The binder covers a mostly helical surface of its target, a RidA family protein from Actinomycetes (possibly a single domain of it). Small alanines and other nonpolar side chains lie there among charged residues and flanking loops. All structures and outcomes here come from a predictive model, not from measurement, and real binding could differ.

Target sequence: MSAALTPPPAQTFRAVTGTLVMFAGVVGVDDAWRPVKGSFLDEAAAVFARLNSNLADAGLDRDSVVSARCYLTDFADFADFNVAWQAFFGPGAPPRTTIGATLHPPFRFEIEIVAEKPAPAIAPEKGTHP

Starting antibody Fv: VH: QVQLQQSGAELVKPGASVKLSCKASGYTYTYFTIYWVKQRPGQGLEWIGEIQFSSGITNFNEKFKSKATLTVDKSSSTAYMQLSSLTSEDSAVYYCTRGLILLYWGQGTLVTVSA VL: DIQMTQSPASLSVSVGETVTITCRASENLGQLLAWYQQKQGKSPQLLVYAASKLADGVPSRFSGSGSGTQYSLKINSLQSEDFGSYYCQHNVKGTVTFGGGTKLEIK

Co-folded model of the target and the binder:
């Protein structure tokens, strides 16, 4: 008899009407591109801080994220990954896929996101231009 | 070993401003968030706001938006909180803390506002 | 805004007793609930995160439980070093909320 799994703390879908903004994958490094040291949660904090900074550089924020792919080297870290994920995204977190992967050592976690820049509001024109 | 070292106690007059510091050491990376927490004598903990150390991005408790200004100096690994227009209600211990879970705490800075 | 109500506000107990402190939230916290201990004159220290996970170095006599809107911290066989104040805390999207605290005193 198999136990029921916990549903991911994420939406099942998100429809978009704006421009997609594709982001490079993010790992836990400092400004000098040295791997951060410490617990998985320390690494995840660095990943999400860099993600937040990358979003800000694009004029976006965490609420702009519409999709995420998450990579873990060891699913023993899955519970702590979910703590970091939920702390960052909160309720209404974007759809995600989480899979096991070999990552360049010593990384334990990588995330790849897609965000939406809302389309400019354009009022419908009545008739034709003169 | 991660440490947050806060500046020393402050005795200030009403209406003045004070700038508190929180120096991070023990890690080689700069991608973390510093949270500031207020505790009045005999009272509980109250979140003031946060600042992402690498980017300077802030988020505030609405109650403190006009009271507190948060900044960072990356070259010295130091976060700052300035409290303006001080009143007796601002007399408290102020903590800095960091992490996704608030694991690492500074020792606190006592601010006393007295005529 | 999430409101978090701790009970009891204070409790007078003896070494060796077992206590339970509760935290009730105005909405579902999704297990994203932490417990902190603050000894007199000291900074808070993390005990439990994610409702039930012990922080490194925390004695096993501490345990957290709960889900949804109701969470508990249990301390089995109190030691003299366990007296102080206890706070629940929720953190989401960088917004932090603390409970009102529970002061645990020697009877």
């Amino acid at each position: 008899m198999s136990a029921a799994l916990t549903p991911p703390p994420a939406q099942t879908f998100r429809a978009v009407t704006g421009t997609l903004v594709m982001f490079a994958g993010v790992v836990g490094v400092d400004d000098a591109w040295r791997p951060v040291k410490g617990s998985f949660l320390d690494e995840a904090a660095a990943v999400f801080a860099r993600l937040n900074s990358n979003l800000a550089d694009a004029g976006l924020d965490r609420d702009s994220v519409v999709s995420a792919r998450c990579y873990l080297t060891d699913f023993a870290d899955f519970a702590d990954f979910n703590v970091a994920w939920q702390a960052f995204f909160g309720p209404g977190a974007p759809p995600r896929t989480t899979i096991g992967a070999t990552l360049h050592p010593p990384f334990r976690f990588e995330i790849e996101i897609v965000a939406e820049k809302p389309a400019p509001a354009i009022a419908p024109e009545k008739g034709t231009h003169p | 070993q991660v440490q947050l070292q806060q500046s020393g106690a402050e005795l200030v007059k009403p209406g003045a401003s004070v700038k508190l510091s929180c120096k991070a050491s023990g890690y080689t990376y700069t991608y973390f968030t510093i949270y500031w927490v207020k505790q009045r004598p005999g009272q509980g903990l109250e979140w003031i706001g946060e600042i992402q150390f690498s980017s300077g991005i802030t988020n505030f408790n609405e109650k403190f938006k006009s009271k507190a200004t948060l900044t960072v100096d990356k070259s010295s690994s130091t976060a700052y909180m300035q409290l303006s227009s001080l009143t007796s209600e601002d007399s408290a211990v102020y903590y800095c803390t960091r992490g996704l879970i608030l694991l690492y705490w500074g020792q606190g800075t006592l601010v006393t506002v007295s005529a | 805004d999430i409101q978090m109500t701790q009970s009891p506000a204070s409790l007078s107990v003896s070494v060796g007793e077992t206590v339970t402190i509760t935290c009730r939230a105005s909405e579902n916290l999704g297990q994203l609930l932490a417990w902190y201990q603050q000894k007199q004159g000291k900074s808070p220290q993390l005990l439990v995160y994610a409702a039930s996970k012990l922080a490194d170095g925390v004695p096993s006599r501490f345990s957290g439980s709960g889900s949804g809107t109701q969470y508990s911290l249990k301390i089995n066989s109190l030691q003299s070093e366990d007296f102080g104040s206890y706070y629940c805390q929720h953190n989401v999207k960088g917004t932090v909320t603390f409970g009102g605290g529970t002061k645990l005193e020697i009877k």

Numbering is sequential along each chain. Binder residues are marked HC (heavy chain) or LC (light chain), and unmarked residues are the target's. Each mutant is made from the working design, the best so far, and compared with it.

What happens when LC Leu32 changes to Phe? The substitution is computed to be strongly unfavorable. The leucine, in CDR-L1, rests against Val83, Gln86 and Ala87, whereas the mutant cannot be placed reliably on the target. A rigid ring may be too bulky for this spot on the helix.

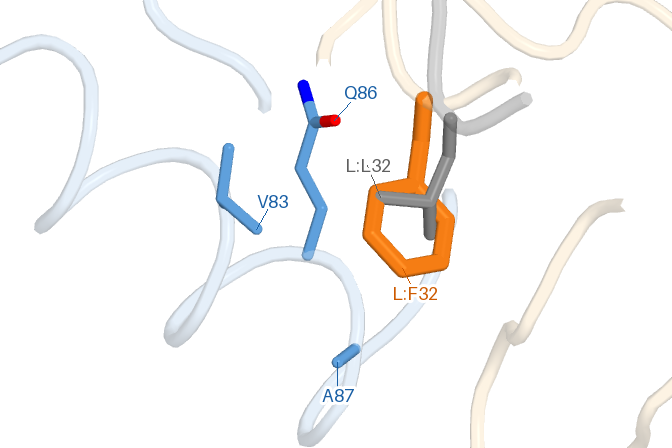
LC Leu32 to Phe beside Val83, Gln86 and Ala87, with the old side chain gray, the new one orange and target residues blue. Here and below, any dashes link polar atoms that lie close in one sampled model; only those that persist from model to model count as bonds in the text.

How does LC Gly30 to Leu fare together with LC Leu32 to Met? The pair is computed to be very unfavorable. The glycine's backbone hydrogen-bonds to Gln86, next to the leucine's packing site, but the mutant's position is too uncertain to read contacts. Methionine is nonpolar too, though unbranched, and neither substitution can be blamed alone.

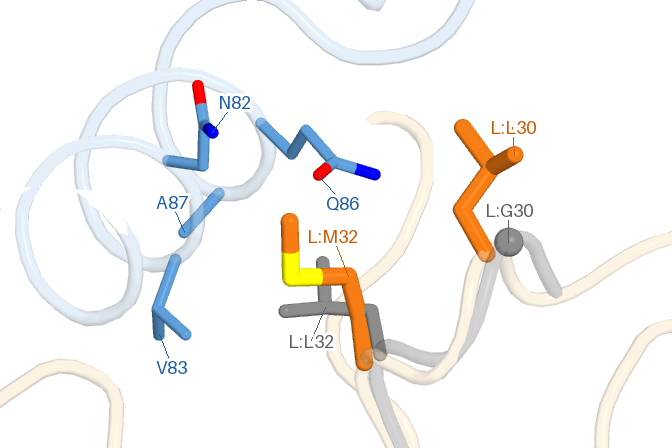
LC Gly30 to Leu and LC Leu32 to Met, overlaid on the working design's pose near Val83, Gln86 and Ala87.

What about HC Tyr104 to Asn with LC Tyr49 to Lys? The computed effect is unfavorable, and no dependable binding mode emerges. HC Tyr104 in CDR-H3 only grazes Asp42, while the framework residue LC Tyr49 lies against Leu41 and hydrogen-bonds to Asp80. Lysine could pair with that aspartate, but offers no ring to cover the leucine.

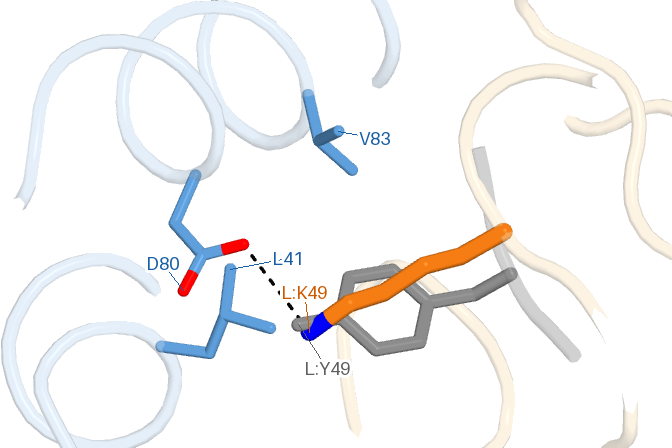
LC Tyr49 to Lys with Leu41, Asp80 and Val83.

What follows from HC Tyr31 to Asp plus HC Arg98 to Ile? Together they are computed to be neutral. The CDR-H1 tyrosine packs against Asp30, Asp31, Ala46, Ala49 and Arg50 and hydrogen-bonds to Asp31; the shorter aspartate merely brushes this area. HC Arg98's faint contact with Asp42 disappears. HC Thr30 loses its hydrogen bond to Asp31, but HC Lys74 gains a salt bridge there, perhaps compensating.

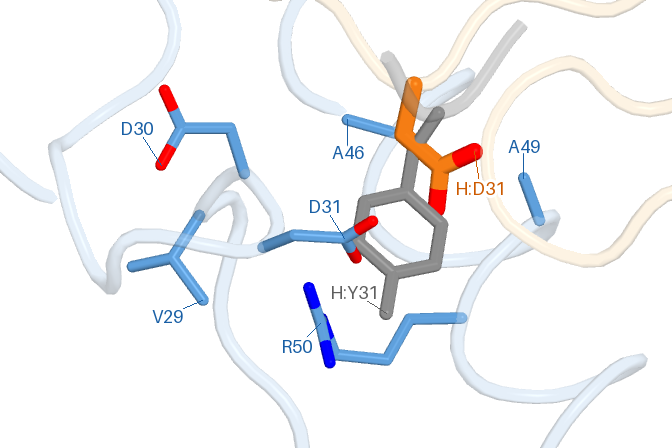
HC Tyr31 to Asp among Asp30, Asp31, Ala46, Ala49 and Arg50.

Where does HC Ile57 to Lys with LC Tyr49 to Thr lead? To a result computed to be highly unfavorable, with no trustworthy pose. HC Ile57 in CDR-H2 only skims Asn52 and Ala56. Threonine keeps a hydroxyl but is probably too short to span Leu41 and Asp80 as the tyrosine does, although its share of the loss is unknown.

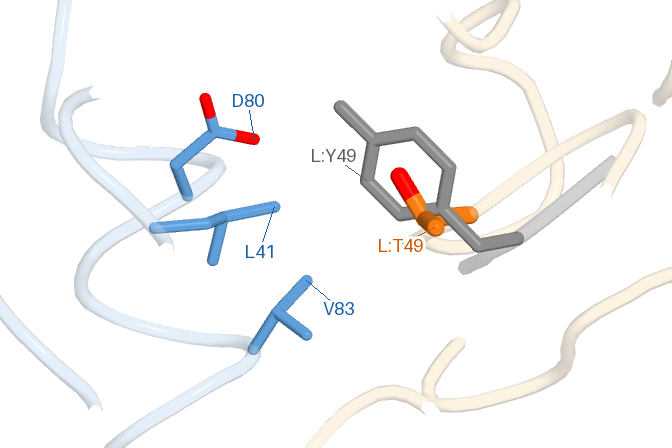
LC Tyr49 to Thr near Leu41, Asp80 and Val83.

What comes of HC Ser55 to Lys alongside HC Leu100 to Ile? This mutant is computed to be favorable and becomes the working design. The CDR-H2 serine hardly reaches Ser53, whereas lysine lies against it and forms a salt bridge with Asp57. In CDR-H3, isoleucine keeps the leucine's contacts with Ala45 and Ala84 and adds Ala44. Charge pairing, a closer nonpolar fit or both could account for the gain.

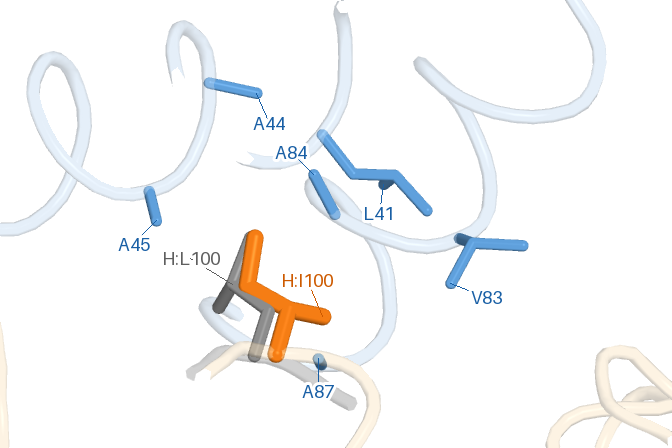
HC Leu100 to Ile facing Ala44, Ala45 and Ala84.

What does HC Leu103 to Gln do? It is computed to be favorable, so it too is kept. This CDR-H3 leucine has no stable target contact, and glutamine only lightly meets Leu41 and Asp42. Elsewhere, HC Tyr104 now packs against Asp42 and LC Tyr49 against Val83, while HC Tyr31 loses its hydrogen bond to Asp31. The benefit may be indirect, through better seating of those neighbors.

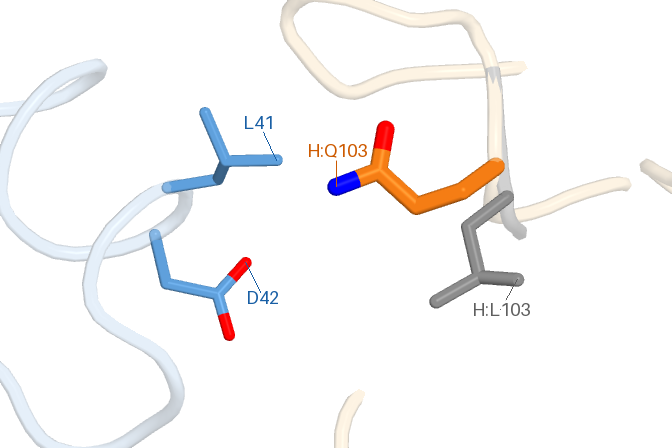
HC Leu103 to Gln next to Leu41 and Asp42.

How do HC Tyr31 to His and HC Ile100 to Arg combine? Their joint effect is computed to be severely unfavorable. The tyrosine meets Asp30, Ala49 and Arg50, and the isoleucine meets the alanines; the mutant yields no credible arrangement. Since an earlier mutant tolerated losing HC Tyr31, the likelier cause is a long, charged arginine on a nonpolar patch.

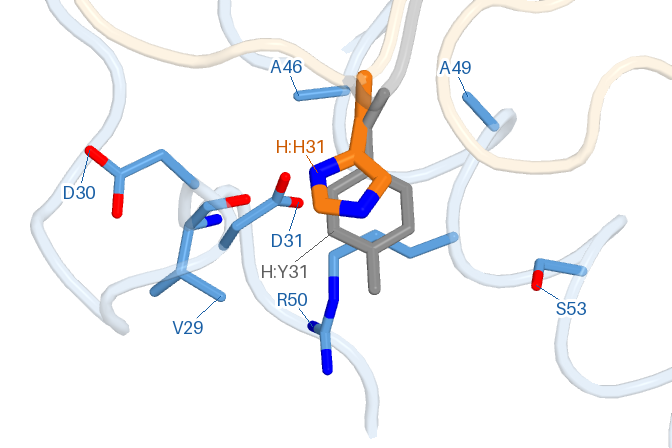
HC Tyr31 to His, overlaid on the working design's pose near Asp30, Ala49 and Arg50.

And HC Tyr31 to Glu with HC Lys55 to Tyr? These are computed to be unfavorable. Glutamate packs against Asp30, Ala46 and Ala49 but no longer Arg50. The new tyrosine covers Ala49, Arg50 and Ser53 and hydrogen-bonds to Arg50, yet the salt bridge to Asp57 is gone, as is HC Tyr104's packing on Asp42. Those losses, or placing an acid beside Asp30, may outweigh the added contact.

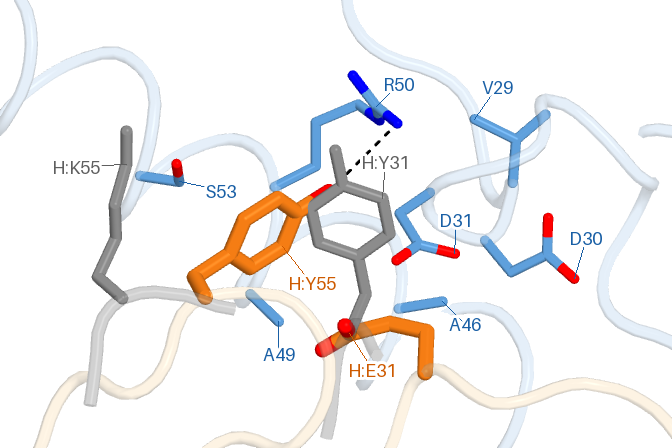
HC Tyr31 to Glu and HC Lys55 to Tyr around Asp30, Ala49, Arg50 and Ser53.

What if HC Tyr104 to Asn is paired with LC Leu32 to Lys? The outcome is computed to be markedly unfavorable. Asparagine gives up the tyrosine's packing and hydrogen bond with Asp42, and lysine retains Ala87 but not Val83 or Gln86. LC Tyr49 also leaves Val83, and LC Lys93 leaves Arg62. Both substitutions remove contacts, though the pattern suggests that this helix prefers leucine.

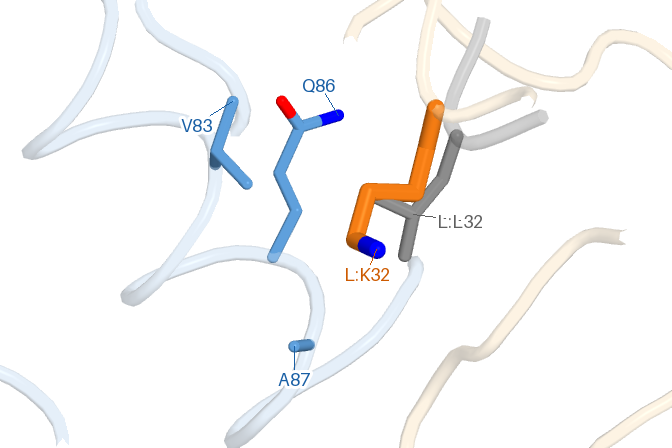
LC Leu32 to Lys against Val83, Gln86 and Ala87.

What is the effect of HC Tyr27 to Phe? It is computed to make little difference. Without the hydroxyl, this CDR-H1 ring no longer stays against Lys37, and HC Tyr29 slips off Asp30. New hydrogen bonds from HC Tyr31 to Asp31 and from HC Gln52 to Asn52 may balance that.

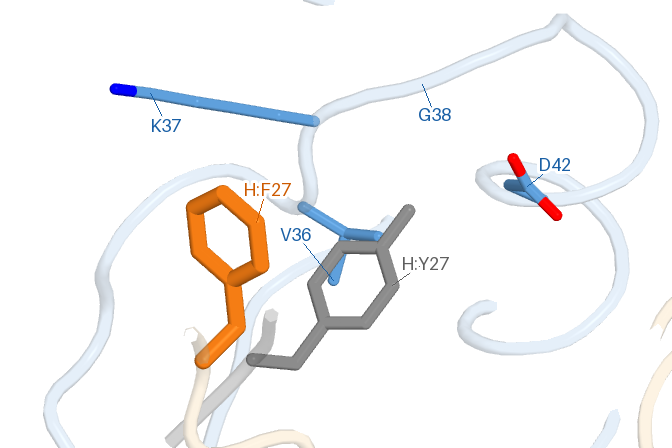
HC Tyr27 to Phe near Val36, Lys37 and Asp42.

How about HC Tyr29 to Ile? This is also computed to be about neutral. The tyrosine rests on Asp30 and Val36, while isoleucine makes no lasting contact. HC Thr28 takes over at Asp30 and HC Lys74 pairs with Asp31, suggesting that neighbors can cover for the ring.

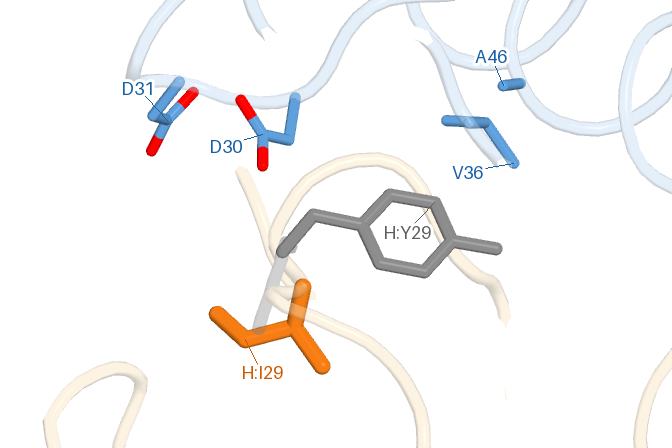
HC Tyr29 to Ile beside Asp30 and Val36.

And if the substitution is HC Tyr29 to Asp? The computed result is essentially unchanged. Aspartate keeps the contacts with Asp30 and Val36, HC Tyr27 reaches Gly38, and HC Tyr31 hydrogen-bonds to Asp31. With aromatic, aliphatic and acidic residues faring alike, this position appears permissive.

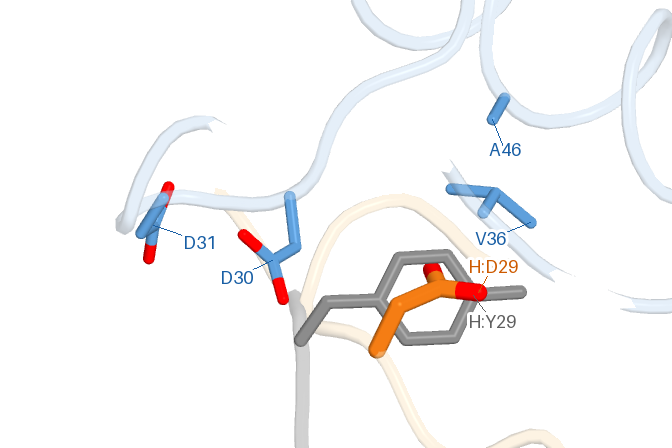
HC Tyr29 to Asp with Asp30, Asp31 and Val36.

What does HC Tyr27 to Phe bring when joined by LC Gly30 to Leu? The combination is computed to be neither favorable nor unfavorable. Phenylalanine again loses Lys37. Leucine preserves the backbone hydrogen bond to Gln86 and adds packing on Pro91. Its tolerance here points to LC Leu32 to Met as the probable cause of the earlier setback.

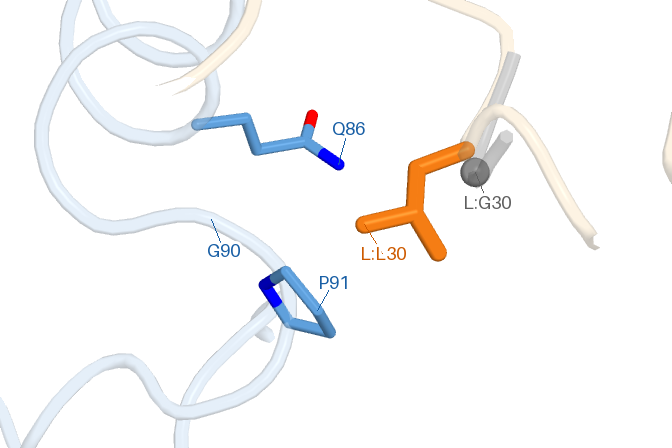
LC Gly30 to Leu near Gln86, Gly90 and Pro91.

What results from HC Gln52 to Arg? The change is computed to be unfavorable. The CDR-H2 glutamine hydrogen-bonds to the backbone of Ala49. Arginine instead packs against and hydrogen-bonds to Asn52, while HC Tyr31 loses Asp30. It may be too long to settle over the alanine, and it finds no salt bridge.

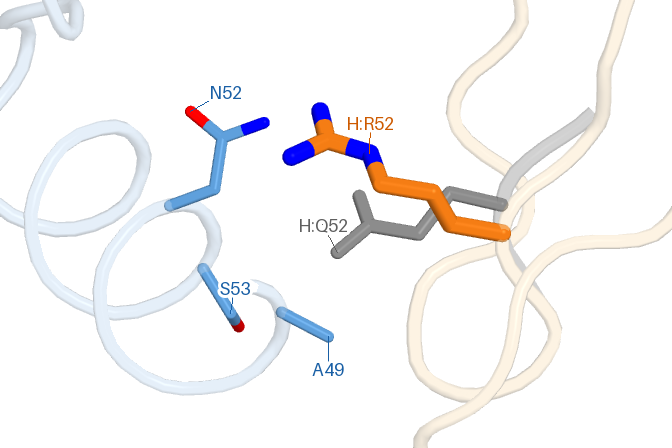
HC Gln52 to Arg by Ala49, Asn52 and Ser53.

What about HC Gln52 to Leu? Leucine is computed to be favorable and enters the working design. It trades the hydrogen bond to Ala49 for packing against both Ala49 and Asn52. HC Ser54 gains a hydrogen bond to Ser53, and the HC Thr30 backbone gains one to Asp31. A compact nonpolar side chain seems to let these loops sit more snugly.

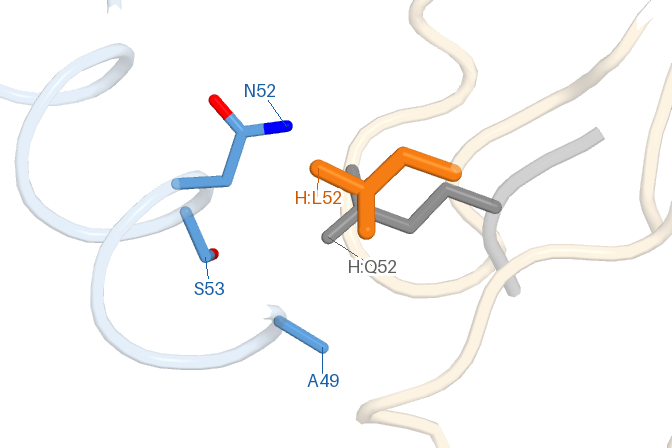
HC Gln52 to Leu by Ala49, Asn52 and Ser53.

That mutant is the best overall, carrying HC Gln52 to Leu, HC Ser55 to Lys, HC Leu100 to Ile and HC Leu103 to Gln. It is computed to be far more favorable than the start, with a confidently predicted interface.

Final sequence: VH: QVQLQQSGAELVKPGASVKLSCKASGYTYTYFTIYWVKQRPGQGLEWIGEILFSKGITNFNEKFKSKATLTVDKSSSTAYMQLSSLTSEDSAVYYCTRGIILQYWGQGTLVTVSA VL: DIQMTQSPASLSVSVGETVTITCRASENLGQLLAWYQQKQGKSPQLLVYAASKLADGVPSRFSGSGSGTQYSLKINSLQSEDFGSYYCQHNVKGTVTFGGGTKLEIK

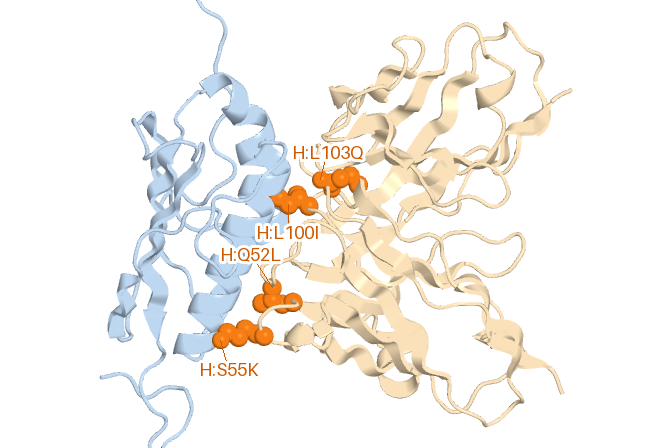
The final complex, with the target pale blue, the binder pale orange and side chains that differ from the start as orange spheres.

For this target, the predictions favor branched nonpolar side chains on the helices: LC Leu32 at Val83 and Ala87, HC Ile100 at Ala44, Ala45 and Ala84, and HC Leu52 at Ala49. They favor keeping LC Tyr49 across Leu41 and Asp80 and HC Tyr104 at Asp42, though neither was changed alone, with polar HC Gln103 nearby. Lysines pair with the surrounding acids: HC Lys55 with Asp57, and the untested LC Lys53 and LC Lys93 with Asp80 and Asp63.

HC positions 27 and 29 and LC position 30 appear forgiving. The predictions argue against Phe at LC 32 and Arg at HC 52 and, on evidence from paired substitutions, against Met or Lys at LC 32, removing the ring at LC 49, and putting a charge at HC 100.